# Editing a nanobody against an archaeal DUF5658 protein

The starting design was a 122-residue nanobody (VHH) modelled against a DUF5658 domain-containing protein from Archaea.

Target sequence: MRIPGNIEGIAYRLVAVGIALDHLSTRIGLLNPLIREFNPFTVNLAQNSLWPPFDAFMLSVAIAIPALFIRKTRLDGRKVMLLFPLIFGAARLGAALHNFALIILWA

Starting nanobody: QVQLVESGGGSVQPGGSLRLSCVVSGYTPSISATGWFRQVPGKGLEWVSGIDTRGGTTYYADSVKGRFTISQDNAKNTVYLQMNSLKPEDTAMYYCAASDTPYGHLVLFAYWGKGTQVTVSS

The predicted pose of the binder on its target:
């Protein structure tokens, strides 16, 4: 498998790190009994033990689909597929930073 | 200073109902969430229920789902907890709490009332 190009590698690392830190910061934050999760999508998934499997699937498709499309096609602009991991990864990293700021400000 | 005043506690038989009220008053922070916690003497705090003040989304601990209902009346700055099908294990001091954390994934409940006692006994 080719080593990803500069922007492709950045996109995949961003989504992986963003998801991982969102889960970690949420776990650490919820150790404080005064901190609660107020995101209805995440709460619904977590109550059914589905949040980690859902995000494992999302991570897999966020990497596999763009990587296959870029390597299997010759379309100009095929790297537009990287918008999903870039945007989704940035959103997840932003959520993690919010959670860490809350943890630090309480401490 | 935000002040939270609970009311509506008391004694009730198992299977009974009570409605707790929490009036949120005081000097002007943006309250983003209001909720209820409870404590049995000698035990840790247990989260019970919460409500997002902007969207009205409600959240419940597994132990009270289907029995308790949280609601709000924003015109009166009041949050209610309707407690039905009460069990002896629901006996606790119930605290109203509020958060001024900007809305997001996690919120911190930093403001607290003095509590109202709920006793469920035969």
């Amino acid at each position: 498998m080719r080593i990803p190009g500069n922007i492709e590698g950045i996109a995949y690392r961003l989504v992986a790190v963003g998801i991982a830190l969102d889960h970690l910061s949420t776990r650490i934050g919820l150790l404080n009994p005064l901190i609660r999760e107020f995101n209805p999508f995440t709460v619904n998934l977590a109550q059914n033990s589905l949040w980690p499997p859902f995000d494992a699937f999302m991570l897999s498709v966020a990497i596999a689909i763009p990587a296959l499309f870029i390597r299997k096609t010759r379309l100009d602009g095929r790297k537009v597929m990287l918008l999903f991991p870039l945007i989704f990864g940035a959103a997840r990293l932003g959520a993690a930073l919010h959670n860490f700021a809350l943890i630090i400000l309480w401490a | 200073q935000v002040q939270l005043v609970e009311s509506g506690g008391g004694s009730v038989q198992p299977g009974g109902s009570l409605r707790l009220s929490c009036v949120v008053s005081g000097y002007t922070p943006s309250i983003s969430a209001t909720g209820w916690f409870r404590q049995v003497p000698g035990k840790g705090l247990e989260w019970v229920s919460g409500i997002d003040t902007r969207g009205g989304t409600t959240y419940y601990a597994d132990s009270v789902k289907g029995r308790f209902t949280i609601s709000q009346d924003n015109a009166k700055n009041t949050v209610y907890l309707q407690m039905n099908s009460l069990k002896p294990e629901d006996t606790a001091m119930y605290y109203c709490a509020a958060s001024d954390t900007p809305y997001g994934h996690l919120v911190l409940f930093a403001y607290w009332g003095k509590g109202t006692q709920v006793t469920v006994s035969s």

Residues are numbered sequentially along each chain, not by an antibody scheme. Every structure and outcome here came from a prediction, and none was confirmed by experiment.

The binder's CDR3 lay along a short target strand, with H105, V107 and F109 making backbone hydrogen bonds to target F38, R36 and L34, respectively. In between, binder L106 reached toward target T26, L30 and N99, and binder L108 toward target L102 and W106. CDR2 covered target F38, P40 and V43, while framework residues touched target L34, R36 and Q47.

Each variant was compared with the baseline, meaning the best design up to that point.

## T57M + F109Y

T57M + F109Y scored far below the starting design. In CDR2, T57 had rested on target P40; in CDR3, F109 had lain against target R36 and F38. The variant had no reliable docked structure. Either the longer methionine or the added hydroxyl might have been hard to accommodate, but the pair left that unresolved.

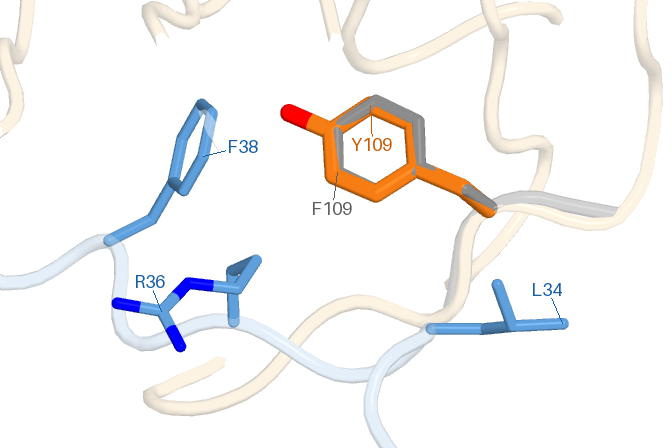
F109Y near target L34, R36 and F38, with the old side chain in gray, the new one in orange and target residues in blue. Each close-up shows one of several predicted models, with close polar atoms joined by dashes; the text follows the consensus of the predictions, so the two can differ.

## Y59K

The calculation disfavored Y59K. This CDR2 tyrosine had covered target F38, P40 and V43 and hydrogen-bonded to the F38 backbone. With lysine, the binder could not be placed with confidence. A flexible, charged chain was probably a poor substitute for a flat ring on this nonpolar patch.

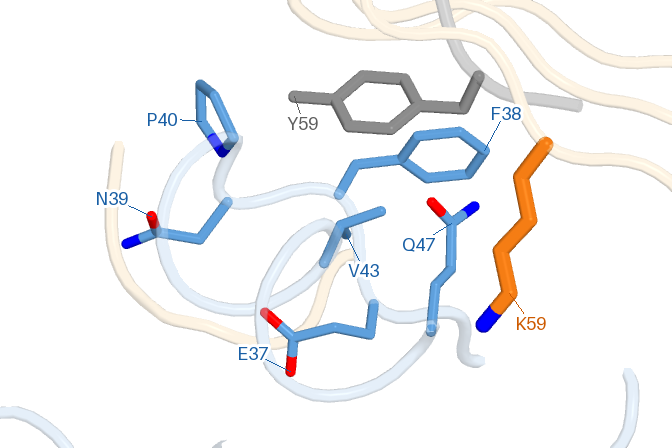
Y59K beside target F38, P40, V43 and Q47.

## L108I + A110K

Together, L108I and A110K in CDR3 outperformed the starting design in silico and became the baseline. I108 kept leucine's contacts with target L34, I35, L102 and W106. Where A110 had made no consistent contact, K110 lay against target W106, and binder H105 also picked up target H98.

Isoleucine's branched shape suits extended backbones, and lysine's methylenes can cover a tryptophan ring. Either could have contributed, since neither edit was tested alone.

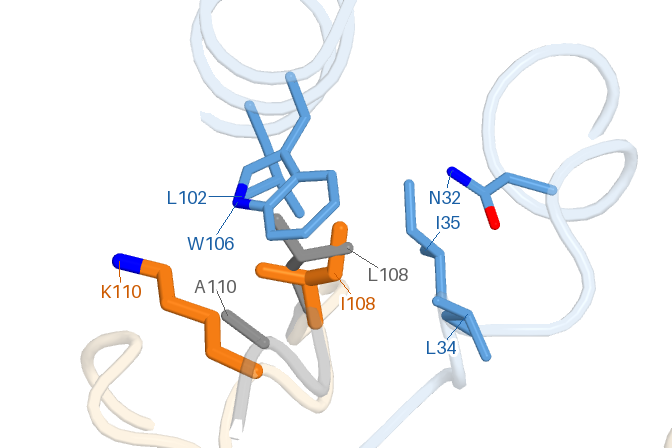
L108I + A110K with target L34, I35, L102 and W106.

## Y59F

Y59F was expected to help, and it was carried forward. Removing the hydroxyl gave up the hydrogen bond to the target F38 backbone, while the ring stayed on F38, P40 and V43. This suggested that nonpolar coverage was what mattered here, and that the bond had not repaid the cost of taking a hydroxyl out of water.

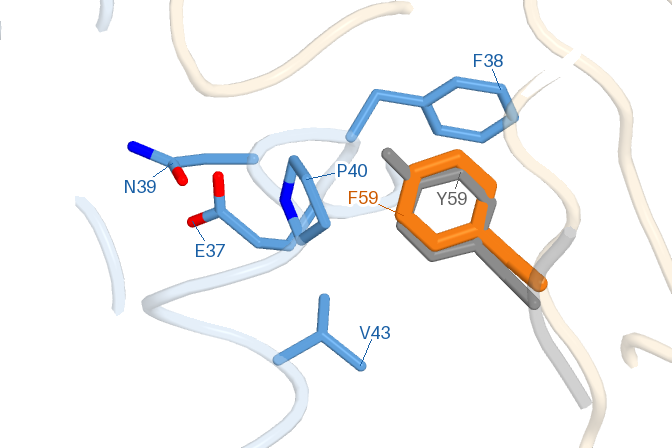
Y59F next to target F38, P40 and V43.

## H105R + L106N

H105R + L106N was expected to be a much weaker binder than the baseline. In CDR3, R105 kept histidine's backbone bond to target F38 and its contact with A95. It added salt bridges to target D22 and E37, but also came close to the like-charged target R92.

N106 hydrogen-bonded to target N99 and still touched I35, yet lost leucine's packing against target T26, G29, L30 and E37. Binder I108 also slipped off target L102. Lost packing, charge repulsion or both may have outweighed the new salt bridges.

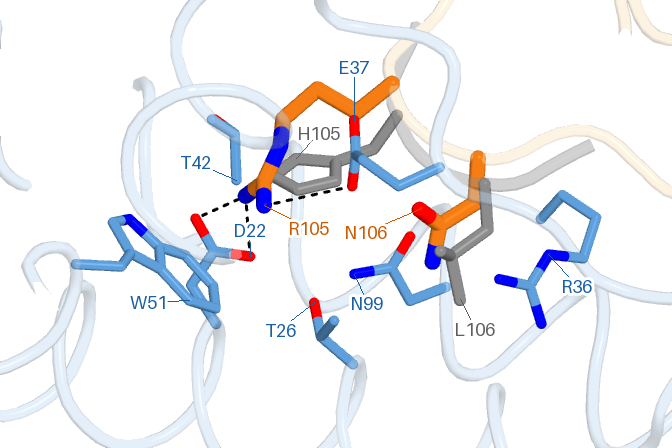
H105R + L106N among target D22, T26, E37 and N99.

## F59Y + L106F

F59Y + L106F underperformed badly in silico, and no dependable binding mode emerged. Restoring tyrosine only recreated the L108I + A110K design, which had docked, so the loss of the pose pointed to L106F. Leucine had nestled among target T26, G29, L30, I35, E37 and N99, a space that may have been too tight for a rigid ring.

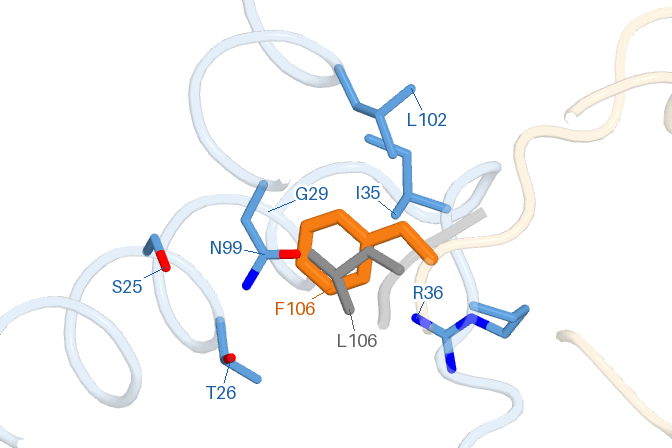
L106F with target T26, G29, I35 and N99.

## I108T

The calculation strongly disfavored I108T. Threonine still reached target L102 but lost L34, I35 and W106, although framework F37 gained a contact with target L34. Threonine branches like isoleucine but is smaller and polar, so this CDR3 site appeared to need hydrophobic bulk more than branching alone.

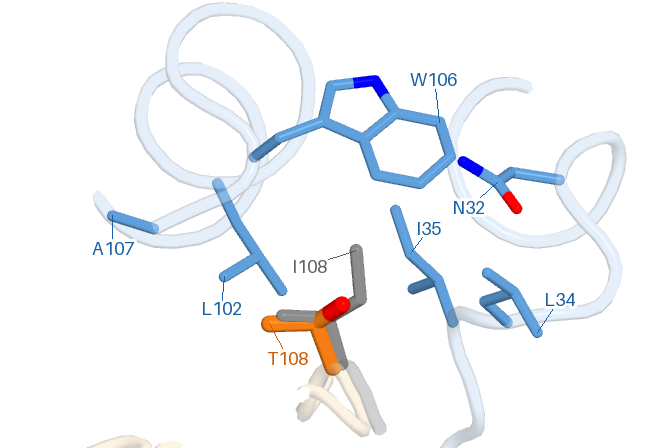
I108T near target L34, I35, L102 and W106.

## F109H

F109H was expected to hurt considerably. Histidine preserved the backbone pairing with target L34 and the packing against R36 and F38, and it added a hydrogen bond to the L34 backbone. Elsewhere, binder L106 lost its backbone bond to target N99. These small changes did not readily explain so large a drop, though a polar ring may be costlier to bury than phenylalanine.

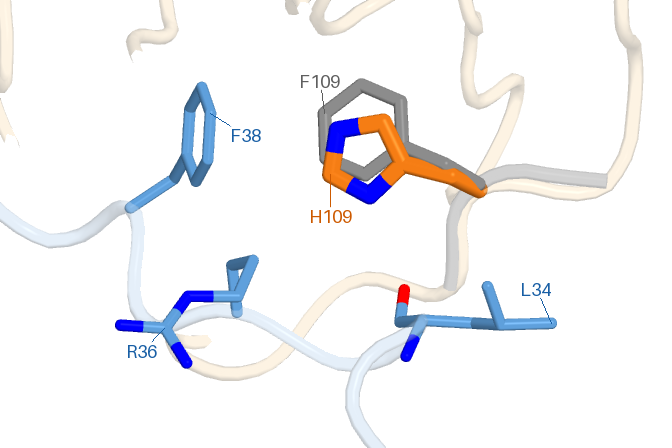
F109H beside target L34, R36 and F38.

## F59W

F59W scored well below the baseline. Tryptophan touched the same target residues as phenylalanine: F38, P40 and V43. However, binder T57 came off target P40, framework K65 lost its hydrogen bond to target Q47, and binder L106 lost its backbone bond to target N99. The larger ring seemed to push the surrounding interface out of position.

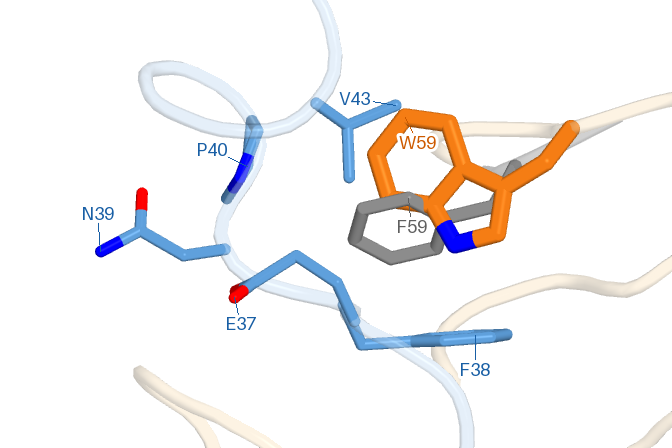
F59W against target F38, P40 and V43.

## F59H

With F59H, the design was expected to be a weaker binder. Histidine hydrogen-bonded to the target F38 backbone, as tyrosine had, and still touched F38, but it no longer covered P40 or V43. Across the residues tried at binder position 59, the best fit appeared to be a nonpolar ring that spanned the patch without crowding it.

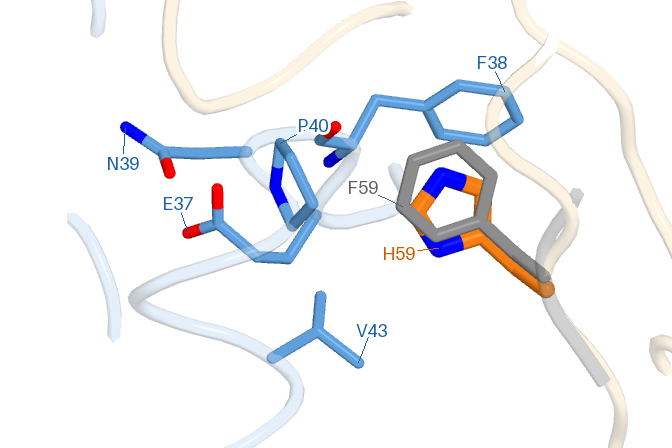
F59H with target F38, P40 and V43.

## T57I

T57I scored about level with the baseline and was not kept. Threonine and isoleucine both rested on target P40, so the extra hydrophobicity at this CDR2 position found no new partner.

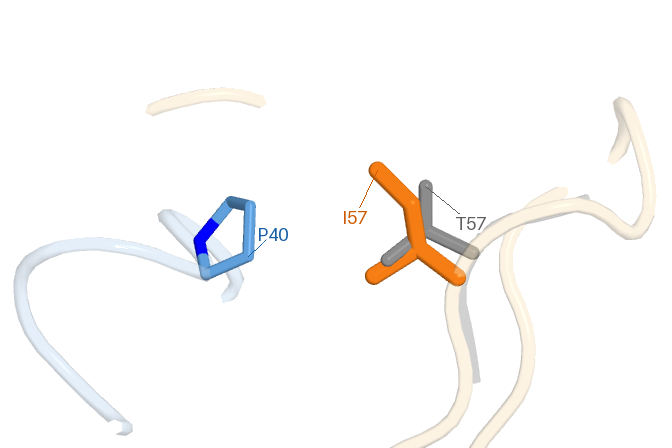
T57I next to target P40.

## H105G + L106I

H105G + L106I was heavily disfavored by the calculation, which gave no trustworthy pose. Glycine removed the side chain that had met target A95 and H98, and probably loosened the backbone paired with target F38. Isoleucine moved the branch point of a side chain that had fitted closely among target T26, L30, I35 and N99. Their separate effects could not be told apart.

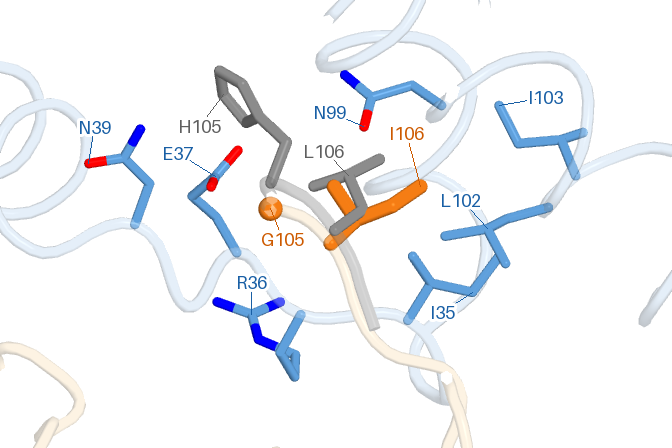
H105G + L106I near target I35, E37, N39 and N99.

## P102N + K110W

The CDR3 pair P102N + K110W fell far below the baseline in silico. Binder P102 had only grazed target H98, and asparagine made no lasting contact. W110 sat on target W106, as lysine had.

Contacts shifted along the loop: binder Y103 gained packing and a backbone bond with target H98, binder H105 traded target A95 for a hydrogen bond to T26, and binder L106 lost its backbone bond to target N99. Losing a rigid proline could have caused this, though the bulky tryptophan could not be ruled out.

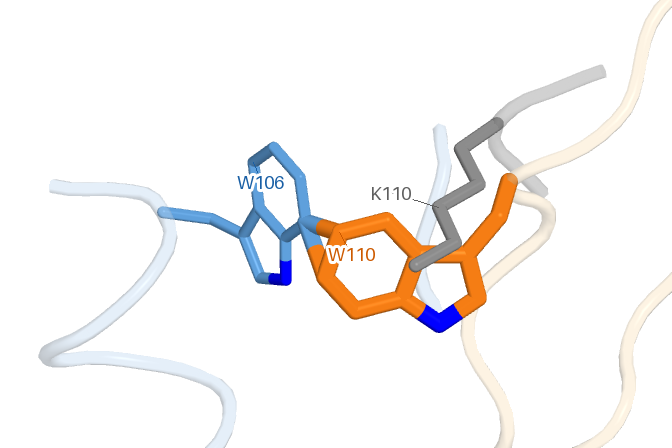
K110W beside target W106.

## Y103L

Y103L was favored by the calculation and joined the baseline. This CDR3 tyrosine had hardly reached target H98, whereas leucine settled against target F38. Binder G104 gained a backbone hydrogen bond to target N39, and framework F37 regained its contact with target R36. The smaller aliphatic side chain apparently let the loop sit closer around F38.

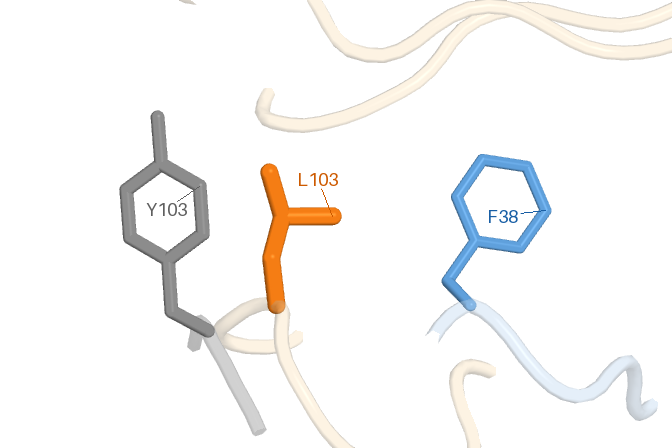
Y103L with target F38.

## A33W + V107F

A33W + V107F was expected to bind far more weakly, and its docking was uncertain. A33 in CDR1 and V107 in CDR3 had both touched target F38, with V107 also pairing with the target R36 backbone. Large rings at both positions plausibly overcrowded a spot already ringed by binder side chains, though either edit alone might have been responsible.

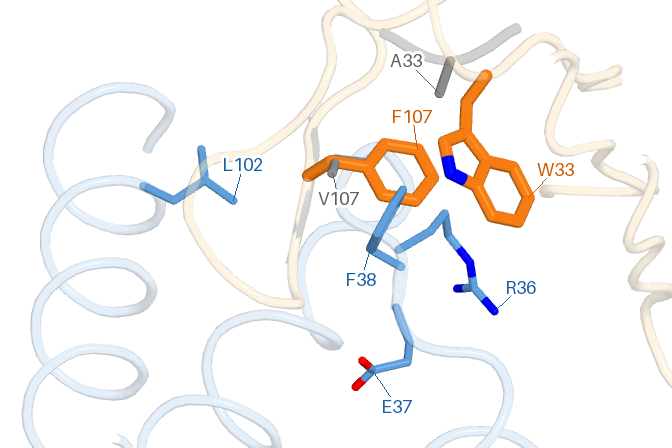
A33W + V107F around target R36, E37 and F38.

## T57I on the Y103L baseline

Tried again with L103 in place, T57I was expected neither to help nor to hurt appreciably. Isoleucine once more touched only target P40, just as threonine did, and the baseline kept T57.

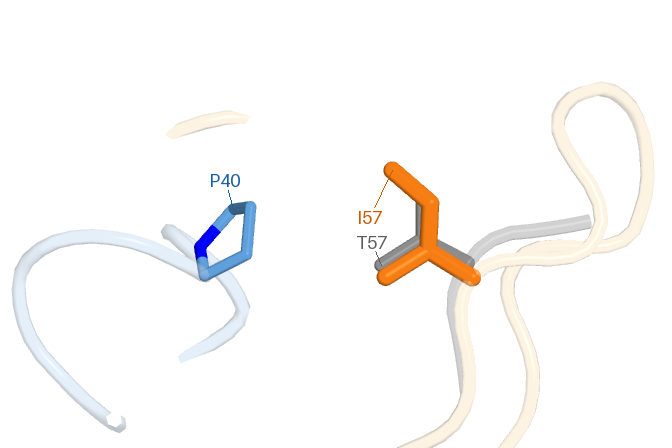
T57I against target P40.

## P102R

P102R underperformed the baseline by a wide margin in silico. Proline's marginal touch on target H98 gave way to an arginine with no stable partner. Binder L103 left target F38 and made a backbone bond to H98, while binder G104 lost its bond to target N39. Binder H105 moved from target A95 toward D22 and T26.

This resembled the shift seen with P102N + K110W. Because this edit stood alone, it gave better support to the idea that proline held CDR3 in shape.

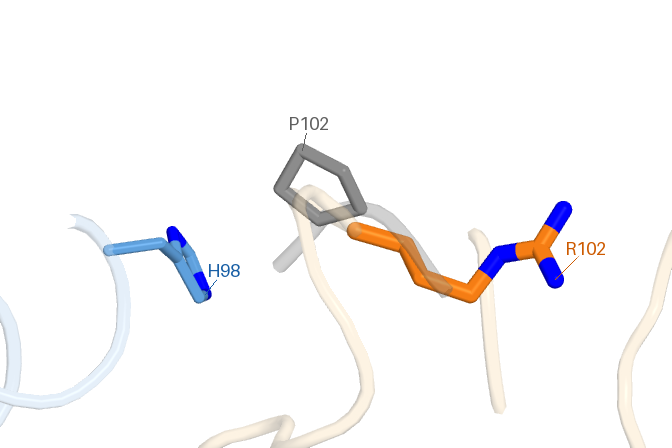
P102R near target H98.

## V107E

V107E was expected to hurt substantially. Glutamate retained valine's backbone pairing with target R36 and its contact with F38, but formed no salt bridge to the arginine. In the framework, F37 lost target R36, W47 lost target F38, and Y60 lost its backbone bond to target Q47. Binder H105 did gain target N39. An unpaired charge beside F38 probably unsettled the surrounding packing.

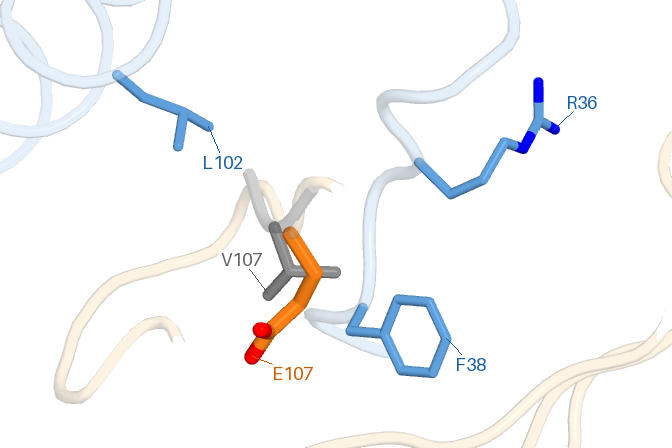
V107E with target R36, F38 and L102.

## The final design

The best design carried Y59F + Y103L + L108I + A110K. It scored far above the starting nanobody, and its interface was predicted with confidence.

Final nanobody: QVQLVESGGGSVQPGGSLRLSCVVSGYTPSISATGWFRQVPGKGLEWVSGIDTRGGTTFYADSVKGRFTISQDNAKNTVYLQMNSLKPEDTAMYYCAASDTPLGHLVIFKYWGKGTQVTVSS

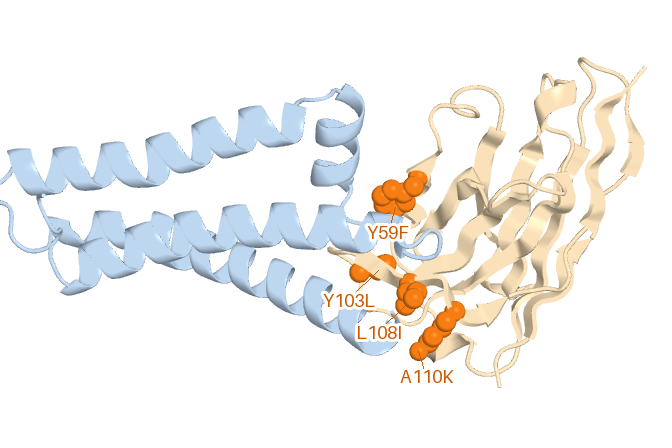
The final complex, with the target in pale blue, the binder in pale orange and the side chains that differ from the start as orange spheres.

## What this target wants from a binder

The predictions favored a CDR3 whose backbone paired with target L34, R36 and F38, with nonpolar side chains on both faces. On one face, binder L106 filled the space by target T26, L30 and N99, and I108 covered target L34, I35, L102 and W106. K110 also reached W106, although its benefit was never separated from that of I108. On the other face, uncharged V107 and the plain ring of F109 met target F38.

Target F38 was the hub, also contacted by binder A33, W47, F59 and L103. The calculation preferred leucine to tyrosine at binder position 103. At position 59 it preferred phenylalanine, which extended over target P40 and V43, while position 57 accepted threonine or isoleucine equally. Binder P102 appeared worth keeping for loop shape despite its minimal contact.

The predictions argued against polar or charged replacements at binder positions 59, 107, 108 and 109, oversized rings at 59 and 106, and loss of the proline at 102. Paired edits at 105 and 106, or at 33 and 107, also fared poorly. Overall, the calculation favored well-fitted nonpolar packing over extra side-chain hydrogen bonds or salt bridges.